# Fitting a minibinder to a BrnT family toxin

How can a small protein cover a surface that is both greasy and charged? This site on a BrnT family toxin from Brevundimonas mixes aromatic rings with acidic side chains and exposed strand backbone. Burying a ring is generally favorable, but a polar group that loses its water needs a new partner.

The target sequence is: MEDELHFQWDDGKARSNFVKHGVRFEDATYVFDDPWRLEDFDQFSNGEYRSLCIGRVGETVLVVVYAEPEEAVIRTISARAATAHERKAYEASFLHP

The 63-residue starting binder is: MEELRRLLLRRLRRRRFPDGRPLFTEEEIEEFFRKISGLSSYRDKAKAYNAWIREKLREKLAQ

The predicted pose of the binder on its target:
Amino acid sequence: MEDELHFQWDDGKARSNFVKHGVRFEDATYVFDDPWRLEDFDQFSNGEYRSLCIGRVGETVLVVVYAEPEEAVIRTISARAATAHERKAYEASFLHP
Amino acid sequence: MEELRRLLLRRLRRRRFPDGRPLFTEEEIEEFFRKISGLSSYRDKAKAYNAWIREKLREKLAQ
């Protein structure tokens, strides 16, 4: 059956992102396998919607900025570990009456 | 507007429970679009979506 998501990115951005944040874009793609991930809209500019995905990969919560240039295509713009505050906010989504 | 709706439809339709069942029904998705139909700006629609998705995910997680 056809794969659901295809990932693309600028190799230069992937390298600078790893230097800056210690997160490989290849690993960041797994954030989209978290069923409970948050996919927020961030901004619209230059004819493009930019979004944030907040979700768990292994023991880490990641924040991934991405665009969706076409159906089933994710263009990764940046990826980093969530701050303690962001992790708490993500985890609080699961602690409700 | 049309592009935002199209993006949201494919995004929401792709979401699955861990067991593979669709996370959102077509009715729930349509209810969301009805809720935002009176909003004119991207910023207002985005804020509504970001709030709605959190509320819905909490409901689905409690199931």

All structures and outcomes here come from computation, with none measured by experiment. Each trial alters the running best, initially the starting binder. Residues belong to the binder unless marked as the target's; note that both chains have a Y49.

## 1. P18→K and Y42→W

Loop residue P18 rests on target P35 and W36, while Y42 in helix 3 meets target F41, Q43, F44 and Y49. With P18→K and Y42→W, does predicted binding drop?

Yes, it drops. K18 keeps only target P35, W42 keeps only target F41, and R11 loses its bonds to target E39. Thinner coverage of both aromatic patches may be responsible.

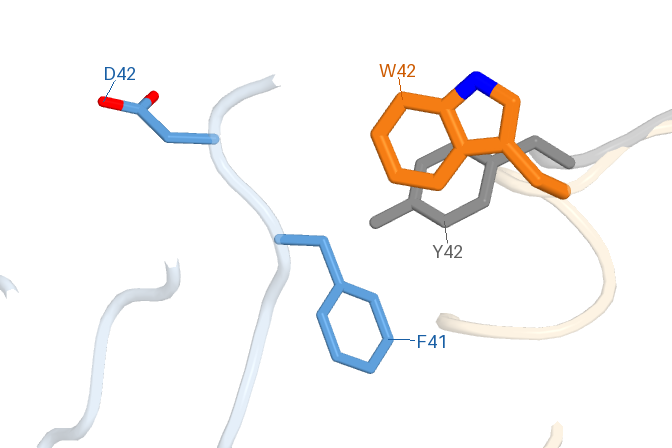
Y42→W near target F41 and D42, with the old binder overlaid on the new pose, the old side chain gray, the new orange and target residues blue. Only one of the repeated predictions is pictured each time, with dashes for its possible hydrogen bonds; a bond that most other predictions lack is treated as absent in the text.

## 2. R15→Y and N50→W

Loop residue R15 hydrogen-bonds to the backbone of target P35 and R37. N50 in helix 3 touches target D40 and bonds to the backbone of target F41. Would R15→Y and N50→W be worth keeping?

No, modelled binding declines. Y15 holds only target R37, W50 lies against target L38 and D40, and the binder shifts. The added bulk apparently fails to repay two lost backbone bonds.

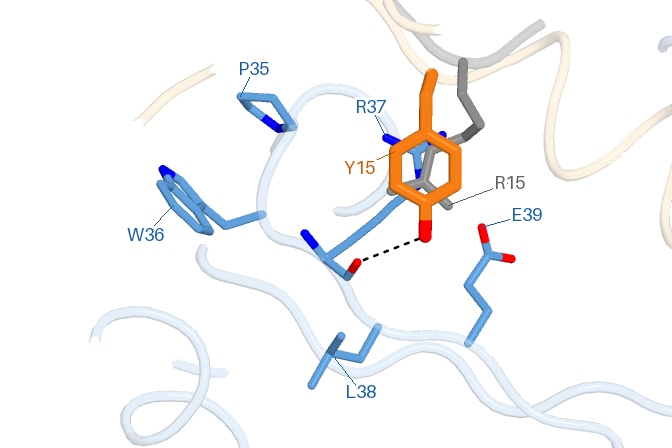
R15→Y beside target P35, W36 and R37.

## 3. Y42→V and R54→Y

Y42 covers the patch around target F41, and R54 in helix 3 touches target L38 and forms a salt bridge with target D40. Does Y42→V with R54→Y retain, exceed or fall short of the running best's predicted binding?

It falls short. Y54 reaches target W36, L38 and S93, but the bridge is gone and little V42 only grazes target Y49. Those losses probably outweigh the gains.

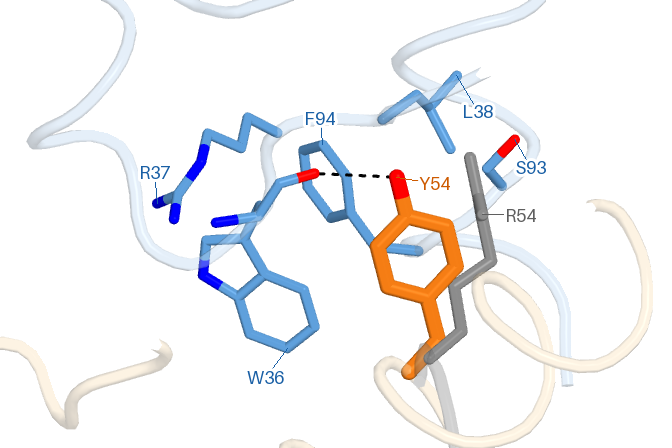
R54→Y near target W36, L38 and S93, with the old binder overlaid on the new pose.

## 4. N50→V and L61→A

N50 bonds to the backbone of target F41, and L61, late in helix 3, sits against target W36 and F94. Do N50→V and L61→A lower computed binding?

Yes, they do. A61 keeps both neighbors, but valine's side chain cannot hydrogen-bond, and R11 lets go of target E39. Lost polar pairing is a plausible cause.

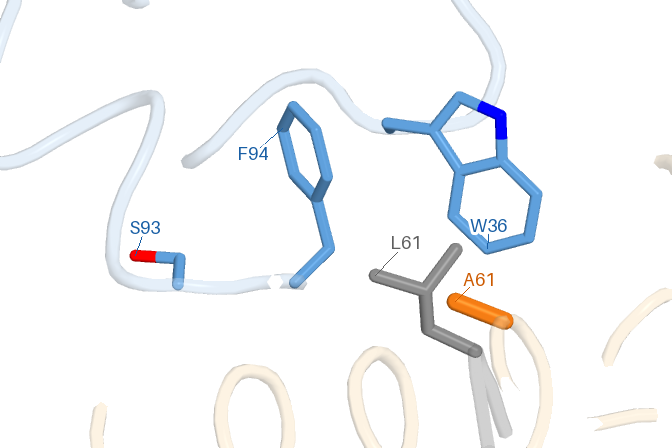
L61→A beside target W36, S93 and F94.

## 5. M1→Y and R14→K

M1 only brushes target Y49, whereas R14 in helix 1 touches target L5 and pairs with target E68. Is there a case for adopting M1→Y and R14→K?

No, predicted binding weakens. Y1 finds no lasting partner, and K14 loses the salt bridge despite staying positive. Arginine's longer reach may matter here.

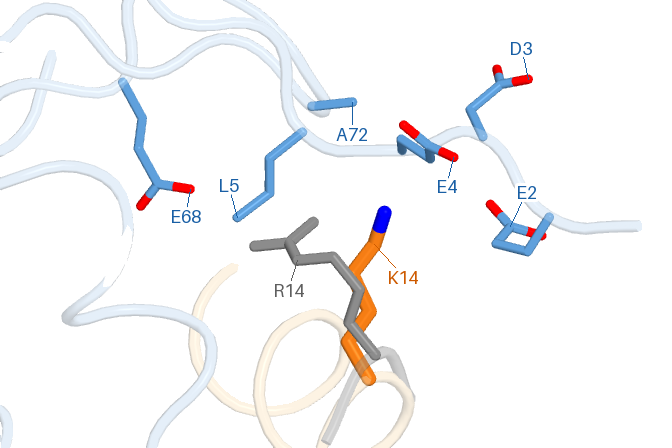
R14→K near target E2, D3, L5, E68 and A72.

## 6. R11→E and R14→E

R11 in helix 1 forms salt bridges with target E39 and E68 and hydrogen bonds with target S51 and Y66. R14 also pairs with target E68. How does R11→E with R14→E compare with the running best?

Its predicted binding falls far short. No reliable arrangement emerges, so new contacts cannot be read. Two carboxylates facing an acidic patch would likely be repelled.

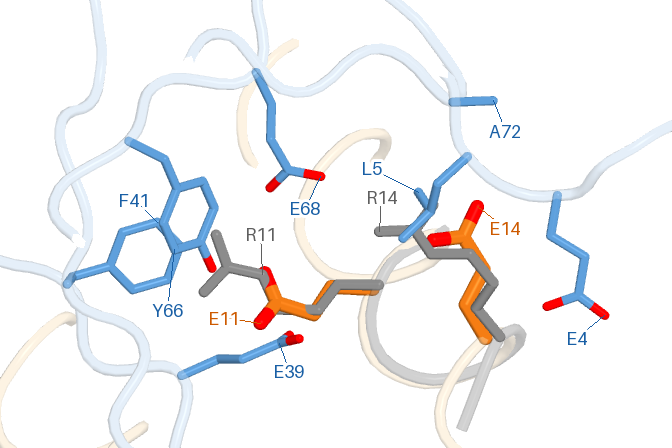
R11→E and R14→E laid onto the earlier design's pose, near target E39, Y66 and E68.

## 7. P18→I and L57→D

P18 in the loop and L57 in helix 3 both lean on target W36. Does modelled binding fall with P18→I and L57→D?

Yes, steeply, and the binder's placement becomes uncertain. Pressing aspartate's charge against a tryptophan is probably costly, though removing proline could also loosen the loop.

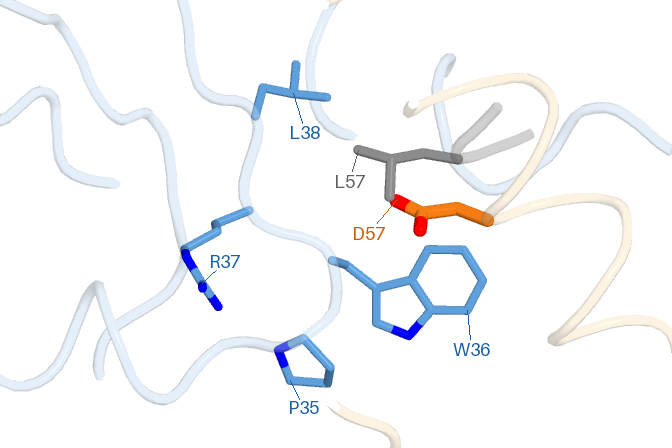
L57→D near target P35, W36 and L38.

## 8. R15→Q and N50→V

R15 grips the backbone of target P35 and R37, close to the latter's positive charge, and N50 grips that of target F41. Would R15→Q and N50→V pay off?

No, computed binding declines. Q15 bonds only to target P35, and V50 simply touches target D40. Easing the charge repulsion seems insufficient to offset two missing backbone bonds.

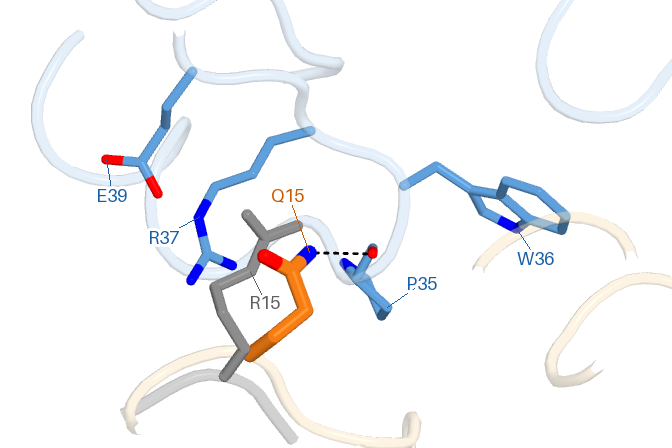
R15→Q beside target P35, W36 and R37.

## 9. R54→K and L61→I

R54 pairs with target D40, and L61 touches target W36 and F94. Do the conservative changes R54→K and L61→I match, beat or trail the running best?

They trail it in predicted binding. I61 keeps both neighbors, but K54 touches only target L38, and binder Y49 loses its bond to the backbone of target E39. A looser hold on this strand may explain the decline.

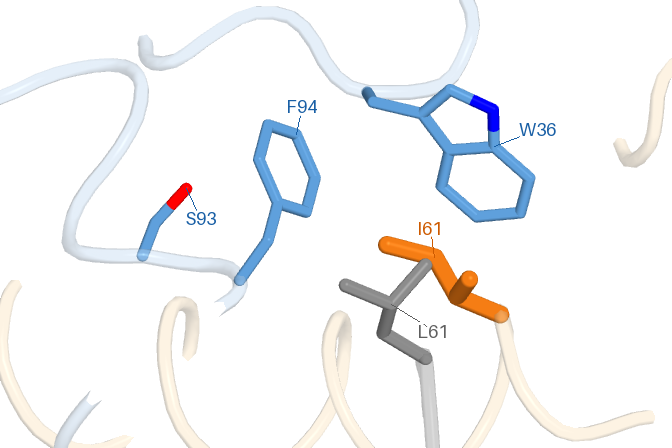
L61→I beside target W36, S93 and F94.

## 10. I53→Q and L61→A

I53 in helix 3 hardly reaches target D40, while L61 lies on target W36 and F94. With I53→Q and L61→A, does predicted binding drop?

No, it climbs, and both changes enter the running best. Q53 settles against target L38 and E39, hydrogen-bonding to the latter's backbone and to target D40. A61 keeps its neighbors, and R58 gains a backbone bond with target S93. Glutamine's amide plausibly suits this polar strand, although neither change is tested alone.

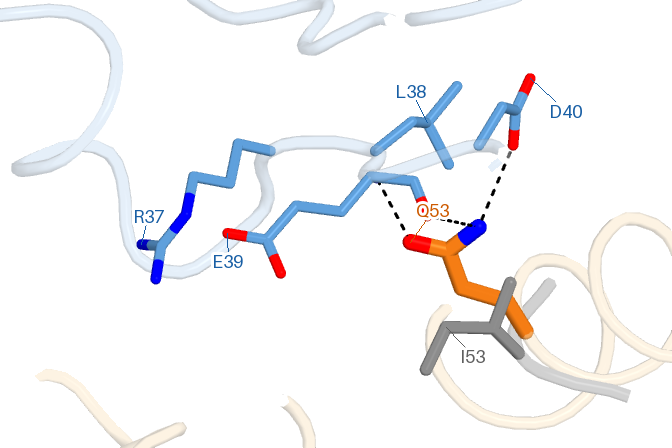
I53→Q beside target L38, E39 and D40.

## 11. R11→K and N50→V

R11 engages target E39, F41, S51, Y66 and E68, and N50 bonds to the backbone of target F41. Would R11→K and N50→V be worth keeping?

Yes, modelled binding improves, and both are carried forward. K11 gives up target E39 but keeps the other partners, V50 rests on target D40, and R10 gains a salt bridge with target E68. V50 appears in losing pairs in trials 4 and 8, so context may matter: perhaps Q53 now secures the strand, making other backbone bonds dispensable.

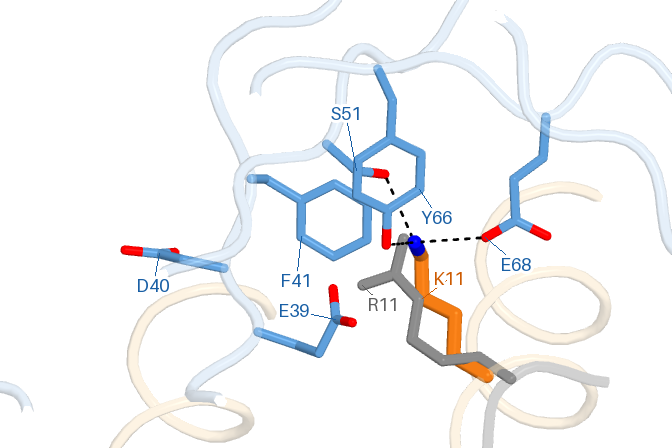
R11→K among target E39, F41, S51, Y66 and E68.

## 12. Y49→E and L57→N

In helix 3, binder Y49 lies over target E39 and F41, and L57 over target W36 and S93. Does Y49→E with L57→N retain, exceed or fall short of the running best's computed binding?

It falls far short, with no dependable placement. Both changes put polar groups where nonpolar surface covers a target ring, and E49 would also approach target acids. Either could be damaging.

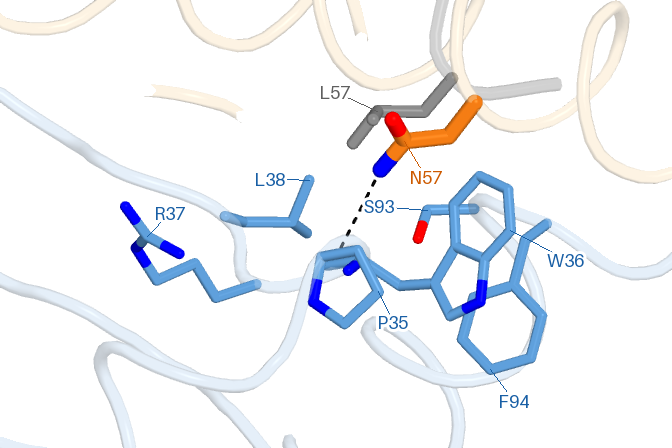
L57→N near target W36, L38 and S93.

## 13. Y42→W and Y49→N

Y42 touches target F41, F44 and Y49, while the binder's own Y49 covers target E39 and F41. Do Y42→W and Y49→N reduce predicted binding?

Yes, they do. W42 keeps its neighbors and adds target Q43, while N49 trades packing for a bond to the backbone of target E39. Losing the ring may be the cost, although W42 also belongs to a losing pair in trial 1.

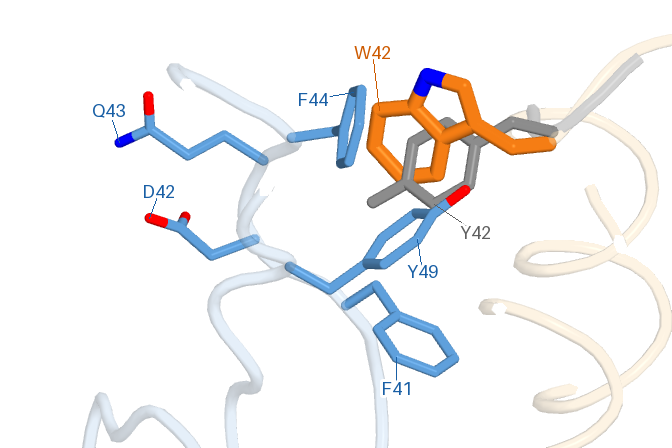
Y42→W beside target F41, Q43, F44 and Y49.

## 14. R15→Q and L57→I

R15 bonds to the backbone of target P35 and R37, and L57 touches target W36 and S93. Should R15→Q and L57→I be adopted?

No, modelled binding declines. Q15 preserves both bonds this time, but I57 no longer reaches target S93, and K60 leaves target W36. Looser packing may contribute, though the contacts offer no clear explanation.

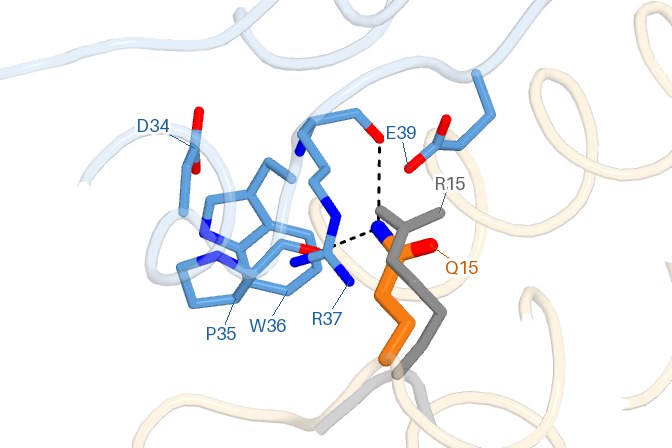
R15→Q near target D34, P35 and R37.

## 15. E3→D and Y42→L

E3 in helix 1 rests on target Y49, and Y42 on target F41, F44 and Y49. Where do E3→D and Y42→L leave predicted binding?

About level, so the running best stands. The shorter D3 scarcely reaches its neighbor, while L42 still covers target F41 and Y49. Leucine may offer enough nonpolar surface to stand in for the ring.

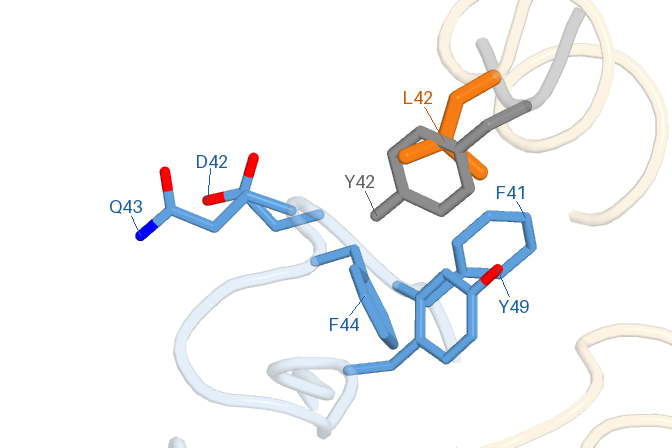
Y42→L beside target F41, F44 and Y49.

## 16. R14→P and R58→F

R14 pairs with target E68, and R58 in helix 3 bonds to the backbone of target A92 and S93. Does computed binding drop with R14→P and R58→F?

Yes, sharply, leaving no trustworthy picture of the complex. Proline removes a charge and probably disturbs helix 1, while phenylalanine's side chain cannot replace arginine as a hydrogen-bond donor.

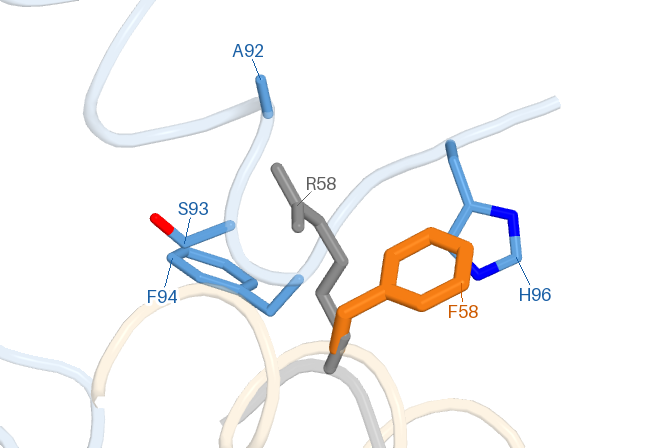
R58→F near target A92, S93, F94 and H96.

## 17. R54→K and L57→I

R54 now touches target L38 and bonds to target S93 and the backbone of target A89. L57 meets target W36 and S93. Would R54→K and L57→I be worthwhile?

Not especially; predicted binding barely changes, and neither is kept. K54 holds target L38 and I57 holds target W36, suggesting that this packing matters more than the bonds to the target's helix.

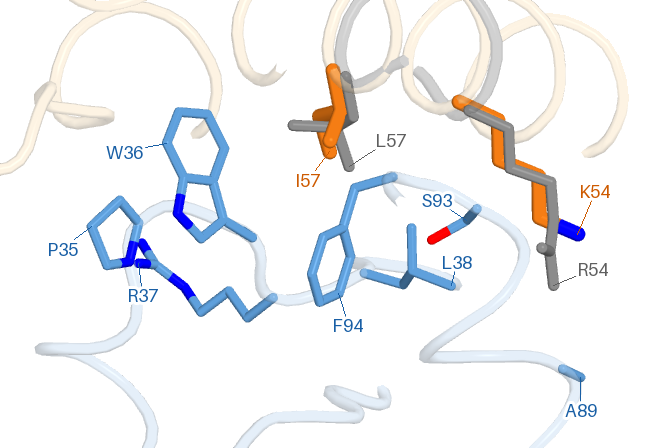
R54→K and L57→I near target W36, L38, A89 and S93.

## 18. K11→Y and A46→Y

K11 bonds to target S51, Y66 and E68, and both it and A46 in helix 3 touch target F41. Does K11→Y with A46→Y match, beat or trail the running best?

It trails by a wide margin in modelled binding, with no clear docking position. Y11 cannot form the salt bridge, and two large rings may crowd target F41.

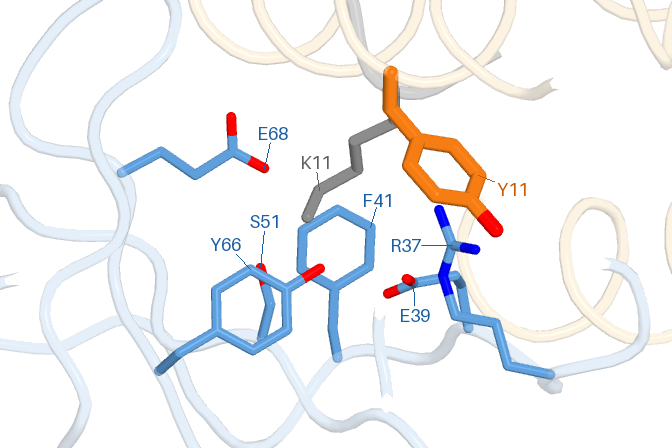
K11→Y laid onto the earlier design's pose, near target F41, S51, Y66 and E68.

## 19. R10→T and R15→Q

R10 in helix 1 pairs with target E68 and touches target E71, while R15 holds the backbone of target P35 and R37. Do R10→T and R15→Q weaken predicted binding?

Yes, greatly. Q15 keeps both backbone bonds, but T10 only skims target E68, and F17 leaves target W36. The lost salt bridge is a likely contributor, though every pair containing Q15 loses ground.

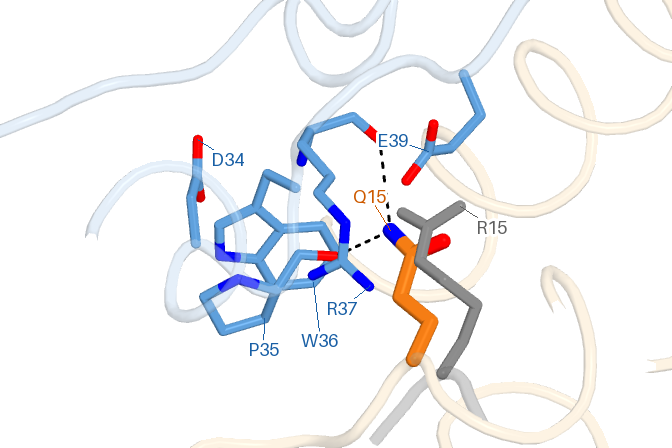
R15→Q beside target P35, W36 and R37.

## What this target wants

The best design comes from trial 11. It carries R11→K, N50→V, I53→Q and L61→A, and is predicted to bind far better than the start.

Its sequence is: MEELRRLLLRKLRRRRFPDGRPLFTEEEIEEFFRKISGLSSYRDKAKAYVAWQREKLREKAAQ

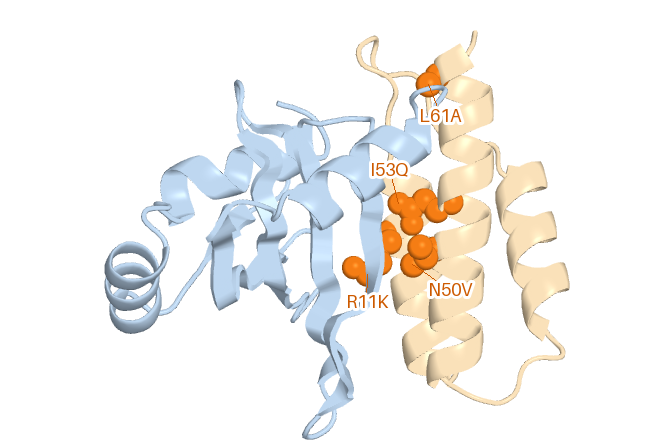
The whole final complex, with the target pale blue, the binder pale orange and side chains that differ from the start as orange spheres.

Because the changes come in pairs, lessons about single positions remain inferences. The predictions favor long, positive side chains at binder positions 10, 11 and 14 around target E68, with lysine serving at 11 and arginine at the other two. They also favor hydrogen-bond partners for exposed target backbone: arginine at 15 and 58, and glutamine at 53.

Around target F41 and Y49, the favored cover comes from binder L4, L7, L8 and Y49, a small residue at 46, and tyrosine or leucine at 42. Target W36 is best served by F17 and a nonpolar residue at 57. Alongside K11 and Q53, valine suffices at 50 and alanine at 61.

The predictions argue against acids facing the acidic patch, short polar residues at 10, 49 or 57, proline at 14, and bulky rings at 11 and 46.